Mutating a nanobody against a DUF2924 domain-containing protein

The target was a DUF2924 domain-containing protein from Alphaproteobacteria: MRADRDRPITGTRLLREWQGVEQVVTVTADGFEWQGRPYKSLSAIARAITGTRWNGWVFFGLRNHRGRT

The starting nanobody, numbered sequentially along its chain, was: QVQLQESGGGLVQAGGSLRLSCAASGHSFSKYDMGWFRQAPGKEREFVGAINPDGGIKSYADSVKDRFTISRDNAKNTVYLEMNNLKPEDTAVYYCAADGSGNLERIIRGEADYWGQGTQVTVSS

The two are predicted to dock like this:
Amino acid sequence: MRADRDRPITGTRLLREWQGVEQVVTVTADGFEWQGRPYKSLSAIARAITGTRWNGWVFFGLRNHRGRT
Amino acid sequence: QVQLQESGGGLVQAGGSLRLSCAASGHSFSKYDMGWFRQAPGKEREFVGAINPDGGIKSYADSVKDRFTISRDNAKNTVYLEMNNLKPEDTAVYYCAADGSGNLERIIRGEADYWGQGTQVTVSS
């Protein structure tokens, strides 16, 4: 389980290229911002970007699981 | 083992631009998360920007957003920091870092396996 205090400092920008488009997320005091809209989690943003479920921390490269398939 | 060497620092006027390079020697450069940090006199070292192995994921500190761009060239084992619209508060020693954990957040938190020697950037008003 990931604690909220592990999230990057407010104002940090997270960028991920997806299907040729650079997606930009800003870490906010209450969560995250993507495309000018607030989100409570990176997973919700990743789902909005891709249309599928993702671990948002994995999607933005912040965490990785060794040995994953 | 990875050795990192920064270059491109110097004196520049406010509003100016500068490009830093970090040449990596050693094996498996293409597998490392890479980052840039800076440390001004009397301050703690702070995160500037990070980039994952294929360049598709990047992160920037709020203080440098929209002014700095991180990139990498895995064929040349080099990571870059393009700095635009420089301000006197950007004056610092800039450090290149490499981390092999696969967790880019380690770099964002200020942690890495290997560190360069640093290059001085001085922005005059």
């Amino acid at each position: 389980m990931r604690a909220d205090r592990d999230r990057p400092i407010t104002g940090t920008r997270l960028l991920r290229e997806w299907q040729g488009v650079e997606q930009v997320v800003t870490v906010t005091a209450d969560g995250f911002e993507w495309q000018g809209r607030p989100y409570k989690s990176l997973s919700a943003i990743a789902r909005a970007i891709t249309g599928t479920r993702w671990n948002g921390w994995v999607f933005f490269g912040l965490r990785n699981h060794r040995g994953r398939t | 083992q990875v050795q990192l060497q920064e270059s491109g620092g110097g004196l520049v006027q406010a509003g100016g631009s500068l490009r830093l390079s970090c040449a990596a020697s050693g094996h498996s450069f293409s597998k490392y998360d890479m980052g840039w940090f800076r440390q001004a006199p009397g301050k703690e070292r702070e995160f500037v920007g990070a980039i994952n192995p294929d360049g598709g994921i990047k992160s920037y500190a709020d203080s440098v957003k929209d002014r700095f761009t991180i990139s990498r060239d895995n064929a040349k084992n080099t990571v870059y920091l393009e700095m635009n619209n420089l301000k006197p508060e950007d004056t610092a020693v800039y450090y290149c870092a490499a981390d092999g954990s696969g967790n880019l957040e380690r770099i964002i938190r200020g942690e890495a396996d290997y560190w360069g020697q640093g290059t001085q950037v001085t922005v005059s008003s």

All structures and binding changes here were computed by a predictive model, not measured.

1. The first design combined G56L in CDR2 with G102Q in CDR3. G56 had shared a backbone hydrogen bond with target E17, while G102 only grazed target G61, R63 and N64. Together, the mutations increased the predicted affinity, and this design became the reference. L56 kept the bond and packed against E17, Q102 packed and backbone-bonded to N64, and binder R109 gained a salt bridge to target D6. Filling space left by the glycines may have helped, but neither mutation could be credited alone.

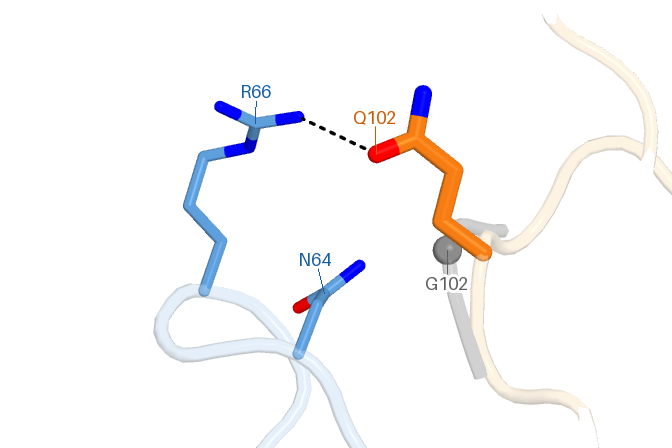
G102Q beside target N64 and R66, with the old side chain gray, the new one orange and target residues blue. In every panel, a dashed line is a polar contact in that particular model; the text follows the consensus of the predictions, so the two can differ.

2. L56E and S59Y both altered CDR2, where L56 leaned on target E17 and S59 hydrogen-bonded to the backbone of target R13. With both applied, predicted binding was greatly reduced. The model could not place the binder reliably, leaving no contacts to interpret. Repulsion between E56 and E17 was plausible, as was crowding by the tyrosine.

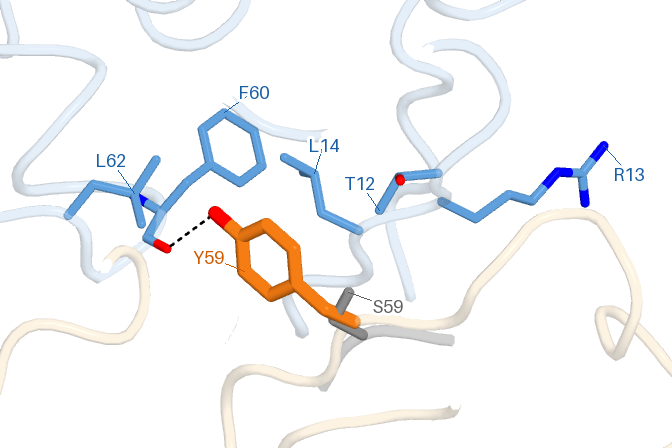
S59Y with target T12, R13, L14, F60 and L62.

3. P53W replaced a CDR2 proline that had no consistent contact with the target. The variant was predicted to bind less avidly than the reference. W53 found no lasting partner either, and two packing contacts vanished: binder I57 on target G61 and binder Q102 on target N64. The proline may have helped by shaping its loop.

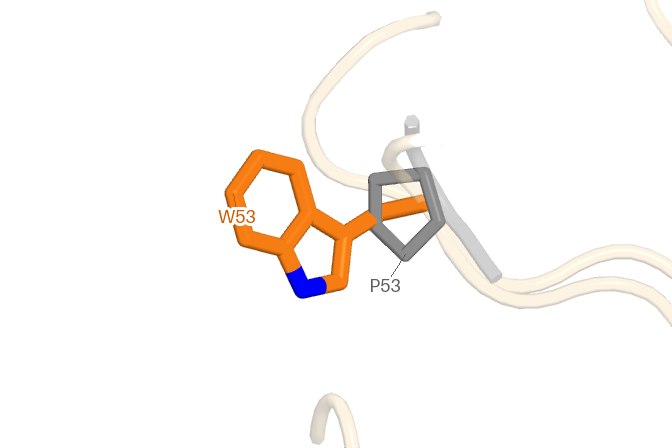
P53W, with no target residue near enough to draw.

4. N103A shortened a CDR3 residue that packed on target R63 and hydrogen-bonded to the backbone of target N64. The prediction was enhanced binding, making this the reference. A103 still rested on R63 and binder L104 now packed on target G61, although Q102's packing and R109's salt bridge were lost. A small side chain perhaps let the loop settle better.

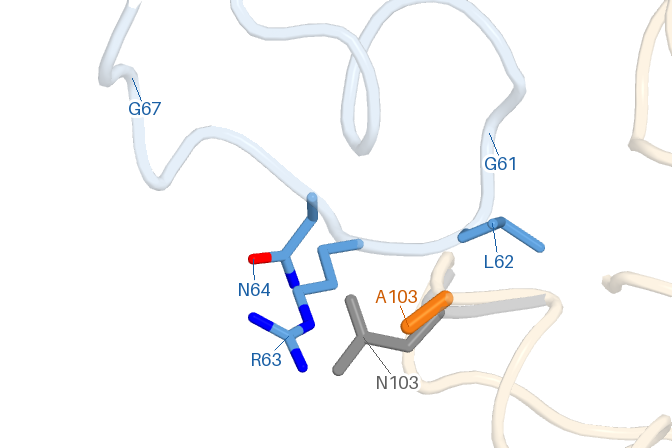
N103A among target G61, L62, R63, N64 and G67.

5. L104Y enlarged the next residue, which packed on target G61 and L62 and shared backbone hydrogen bonds with both. This change sharply decreased the predicted affinity. Y104 retained only the packing on G61, and binder S59, S101 and A103 also lost contacts. The larger ring probably pushed the two backbones out of alignment.

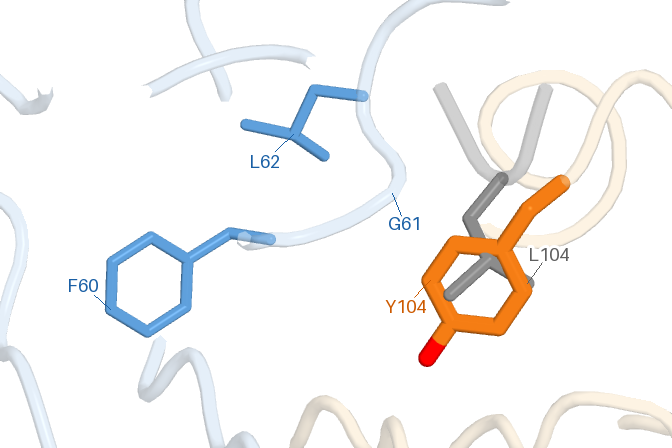
L104Y against target F60, G61 and L62.

6. L56Q was paired with R109P. L56 packed on target E17, whereas R109, in CDR3, merely brushed target R5. With this pair, modelled binding was much weaker. Q56 kept its backbone bond but lost the packing, and P109 had no steady partner. Proline restricts the backbone and may have distorted CDR3, though either mutation could have been responsible.

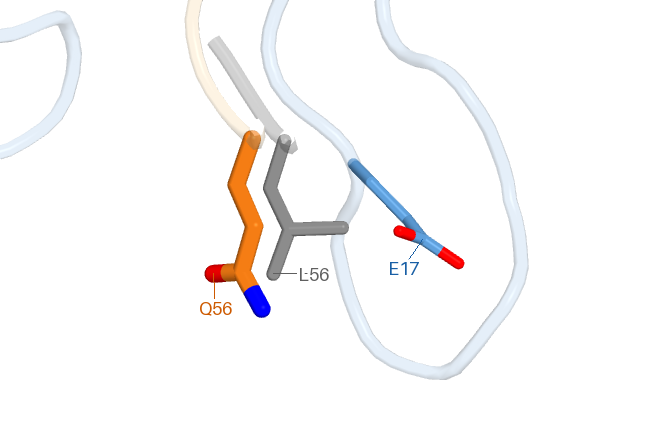
L56Q next to target E17.

7. S101P replaced a CDR3 serine whose backbone hydrogen-bonded to target N64. This variant was expected to bind far less avidly than the reference. P101 lost that bond and only skimmed target R66, while binder L104 and E105 lost their packing and backbone bond, respectively, with target L62. Proline has no backbone NH and little flexibility, so it probably disturbed the loop well beyond its own position.

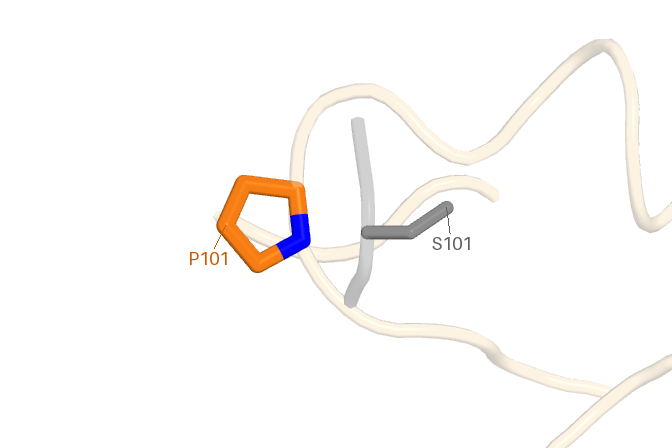
S101P, with the old binder laid onto the new pose and no target residue close enough to draw.

8. A103S and E105L came together in CDR3. A103 packed on target R63, and E105 formed a salt bridge with R63, a backbone bond with target L62 and packing with both. The prediction was essentially unchanged binding, so the reference stayed. S103 hydrogen-bonded to the L62 backbone, L105 packed on target D6, P8 and L62, and binder L104 lost its packing. Either both mutations were neutral or their effects cancelled.

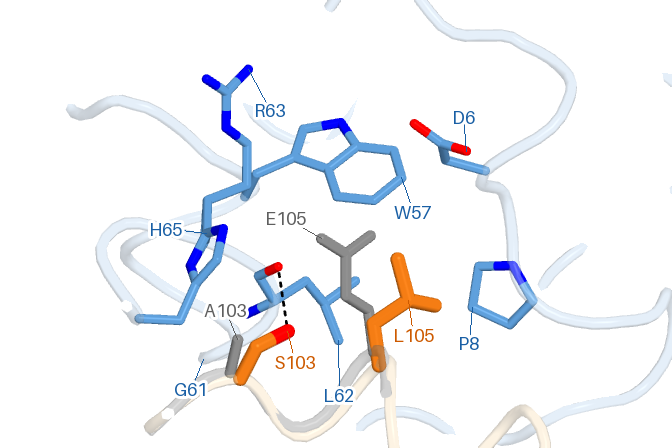
E105L and A103S near target D6, P8, W57, G61, L62, R63 and H65.

9. K58I and S59Y changed neighbors in CDR2. K58 paired backbone to backbone with target L15, and S59 bonded to the backbone of target R13. The changes decreased the predicted affinity. I58 preserved its pairing, while Y59 traded the R13 bond for one to the target F60 backbone and packed on target P8, T12, L14 and L62. Binder I57 lost touch with target G61. Both designs containing Y59 had fared poorly, which cast suspicion on its bulk without isolating it.

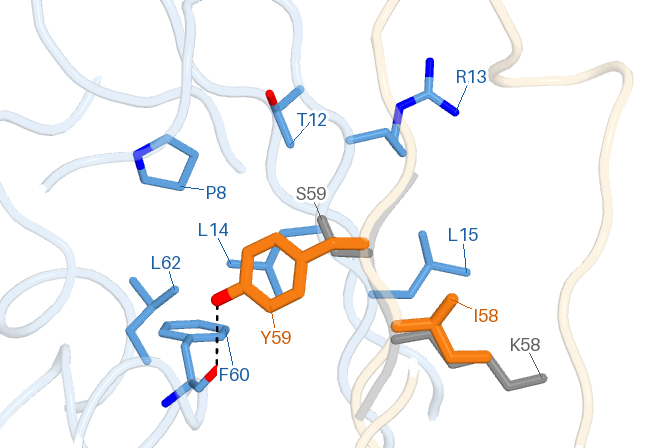
S59Y and K58I with target P8, T12, R13, L14, L15, F60 and L62.

10. Q102N trimmed a CDR3 side chain that by now only grazed target G61, R63 and N64. With it applied, predicted binding was maintained, and the reference kept Q102. N102 brushed the same residues plus target R66 and T69. Neither amide engaged firmly, which probably explained the tolerance.

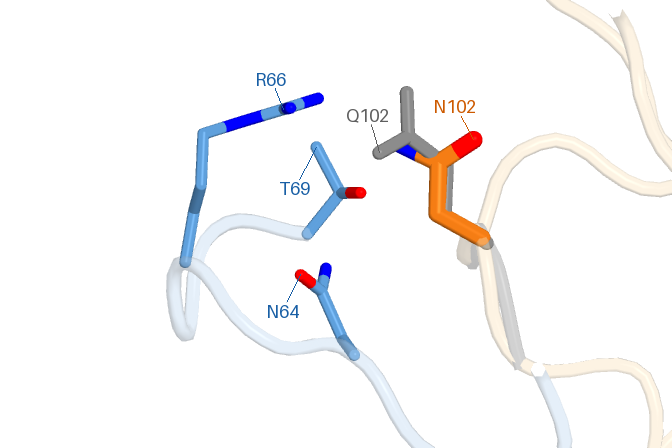
Q102N near target N64, R66 and T69.

11. E105L was now made alone, replacing the glutamate that salt-bridged to target R63 and lay against target L62. The variant was predicted to bind more avidly than the reference and took its place. L105 kept the backbone bond to L62 and packed on target D6, P8, W57 and L62, although binder L104 lost its packing. This largely nonpolar patch, with an acidic D6 beside it, apparently suited leucine better than glutamate. The result also implied that A103S had offset the gain in design 8.

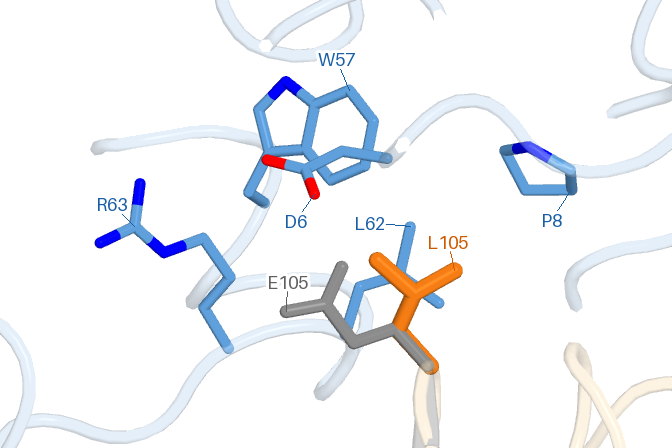
E105L among target D6, P8, W57, L62 and R63.

12. L56V shortened the CDR2 leucine lying against target E17. The prediction was no real change in binding, and L56 was retained. V56 held the backbone bond without the packing, and a salt bridge from binder D66 to target R13 disappeared. Neither lost contact seemed essential.

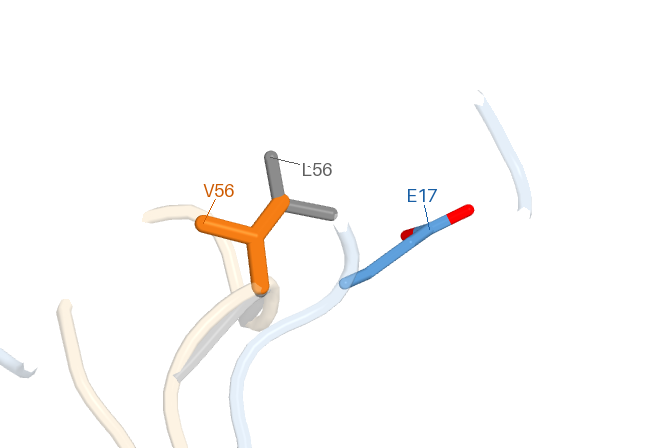
L56V beside target E17.

13. I57V and L104Y touched both loops. I57 packed on target R16, F60 and G61, and L104 shared a backbone bond with G61. These changes greatly decreased the predicted affinity, and no trustworthy arrangement of the complex emerged. L104Y had already been very damaging alone and could account for this, so the effect of valine remained unknown.

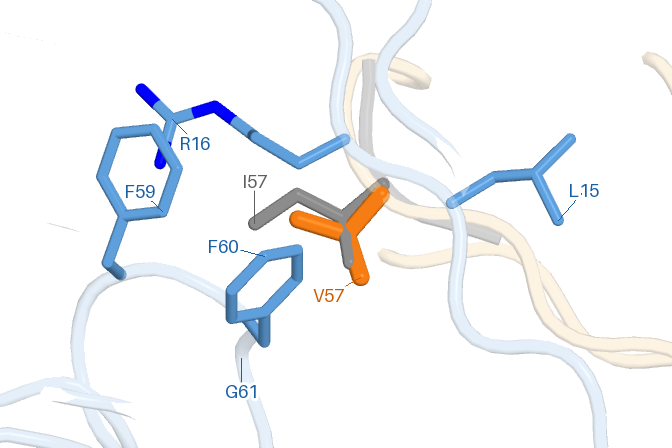
I57V with target L15, R16, F59, F60 and G61.

14. I108D put a charge into CDR3 where isoleucine lightly touched target P8, T12, L14 and L62. With this mutation, computed binding was reduced. D108 packed on P8 and hydrogen-bonded to T12 and the target I9 backbone, while binder S59 lost its bond to target R13. The new bonds may not have repaid the cost of stripping water from a carboxylate in mostly nonpolar surroundings.

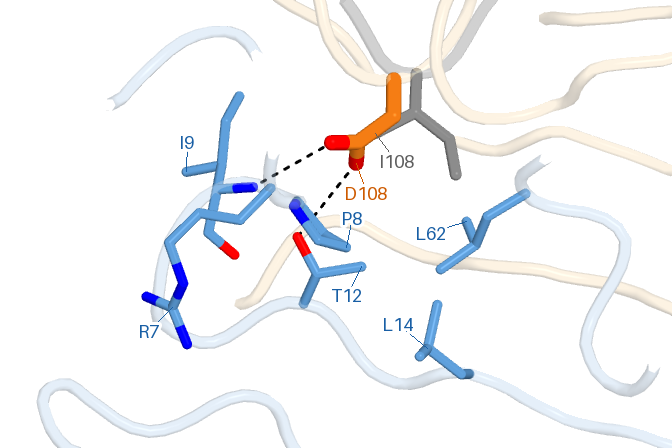
I108D near target R7, P8, I9, T12, L14 and L62.

15. L105Y enlarged the leucine packed on target D6, P8, W57 and L62. The variant was predicted to bind less avidly than the reference. Y105 kept all those contacts, packed on target R7 and hydrogen-bonded to the backbones of D6 and R7. The contacts did not explain the decline, though leucine may simply have fitted the space better.

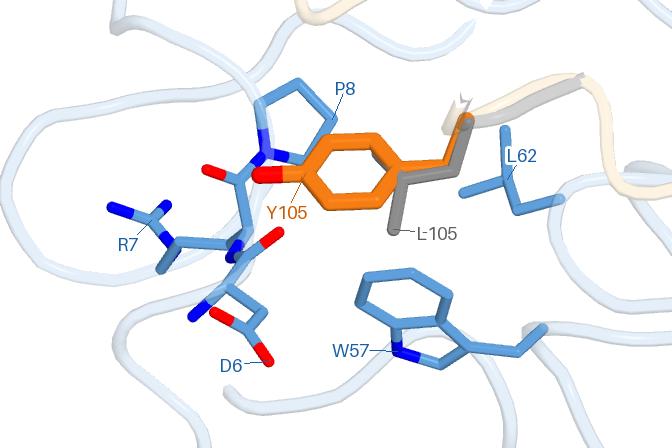
L105Y against target D6, R7, P8, W57 and L62.

16. L56G restored the original glycine, together with A103S. L56 had packed on target E17, and A103 on target R63. The prediction was weaker binding. Both packing contacts went, and S103 bonded to the target L62 backbone while binder L105 lost its own bond there. That exchange had also occurred in design 8, suggesting that serine competed for this backbone, although the glycine may have contributed too.

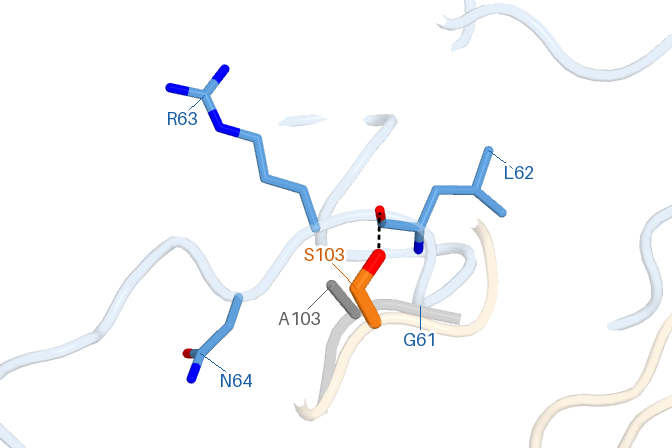
A103S with target G61, L62, R63 and N64.

17. R109Y replaced a CDR3 arginine in faint contact with target R5 and D6. The change decreased the predicted affinity. Yet Y109 packed on target R5, R7 and P8 and bonded to the backbones of target D4 and R7, and binder E111 gained a salt bridge to R5. These gains left the outcome unexplained; losing a positive charge near acidic D6 was one possibility.

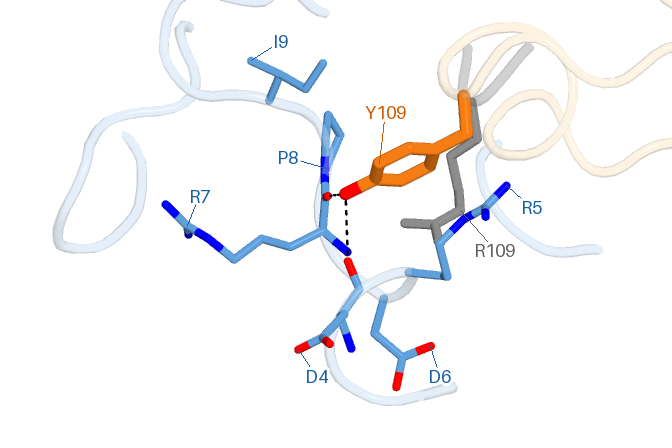
R109Y alongside target D4, R5, D6, R7, P8 and I9.

18. S101T added a methyl group to the CDR3 serine whose backbone bonded to target N64. With it applied, modelled binding was maintained, and the reference stood. T101 made the same bond. Unlike proline, threonine apparently left the backbone free to keep its shape.

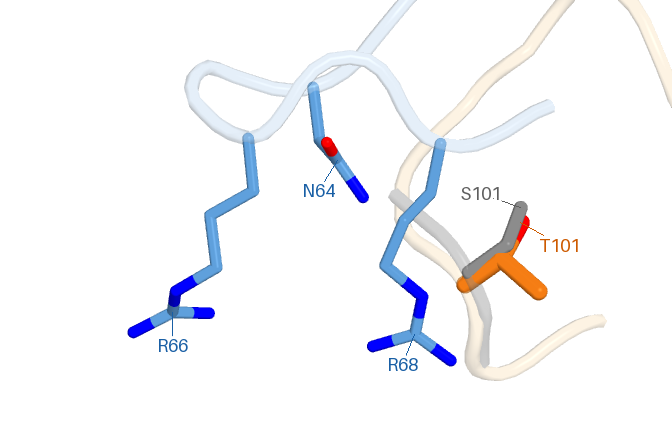
S101T near target N64, R66 and R68.

The best design overall was design 11, carrying G56L, G102Q, N103A and E105L. It had a confidently modelled interface and was predicted to bind far better than the starting nanobody: QVQLQESGGGLVQAGGSLRLSCAASGHSFSKYDMGWFRQAPGKEREFVGAINPDGLIKSYADSVKDRFTISRDNAKNTVYLEMNNLKPEDTAVYYCAADGSQALLRIIRGEADYWGQGTQVTVSS

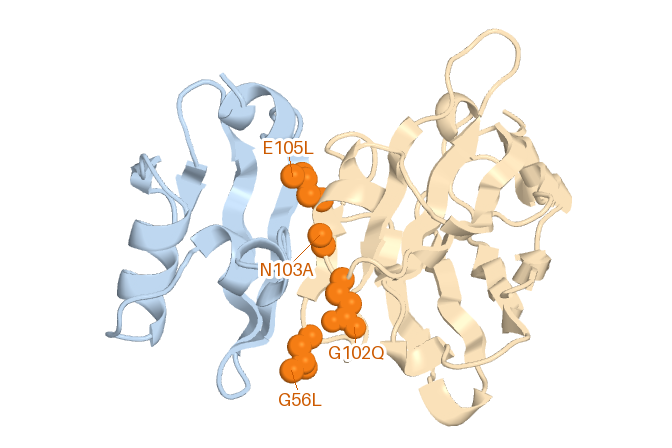
The final complex, with the target pale blue, the binder pale orange and the side chains that differ from the start as orange spheres.

The predictions favored a binder that preserved two stretches of backbone pairing. Binder positions 56, 58 and 60 ran along target E17, L15 and R13, supported by I57 packing on target R16, F60 and G61, and by framework K65 and D66 at R13. In CDR3, positions 104 and 105 paired with target G61 and L62, and position 101 bonded to target N64.

The favored side chains were mostly modest and nonpolar: leucine or valine at 56, alanine at 103, leucine at 104, isoleucine at 108, and leucine at 105 for the patch around target P8, W57 and L62. Position 101 accepted serine or threonine, and 102 either amide. P53 and R109 were best kept despite little direct contact. The predictions argued against proline at 101, aspartate at 108, tyrosine at 104, 105 or 109 and, less certainly, tyrosine at 59 or serine at 103. Extra contacts alone were a poor guide to predicted binding.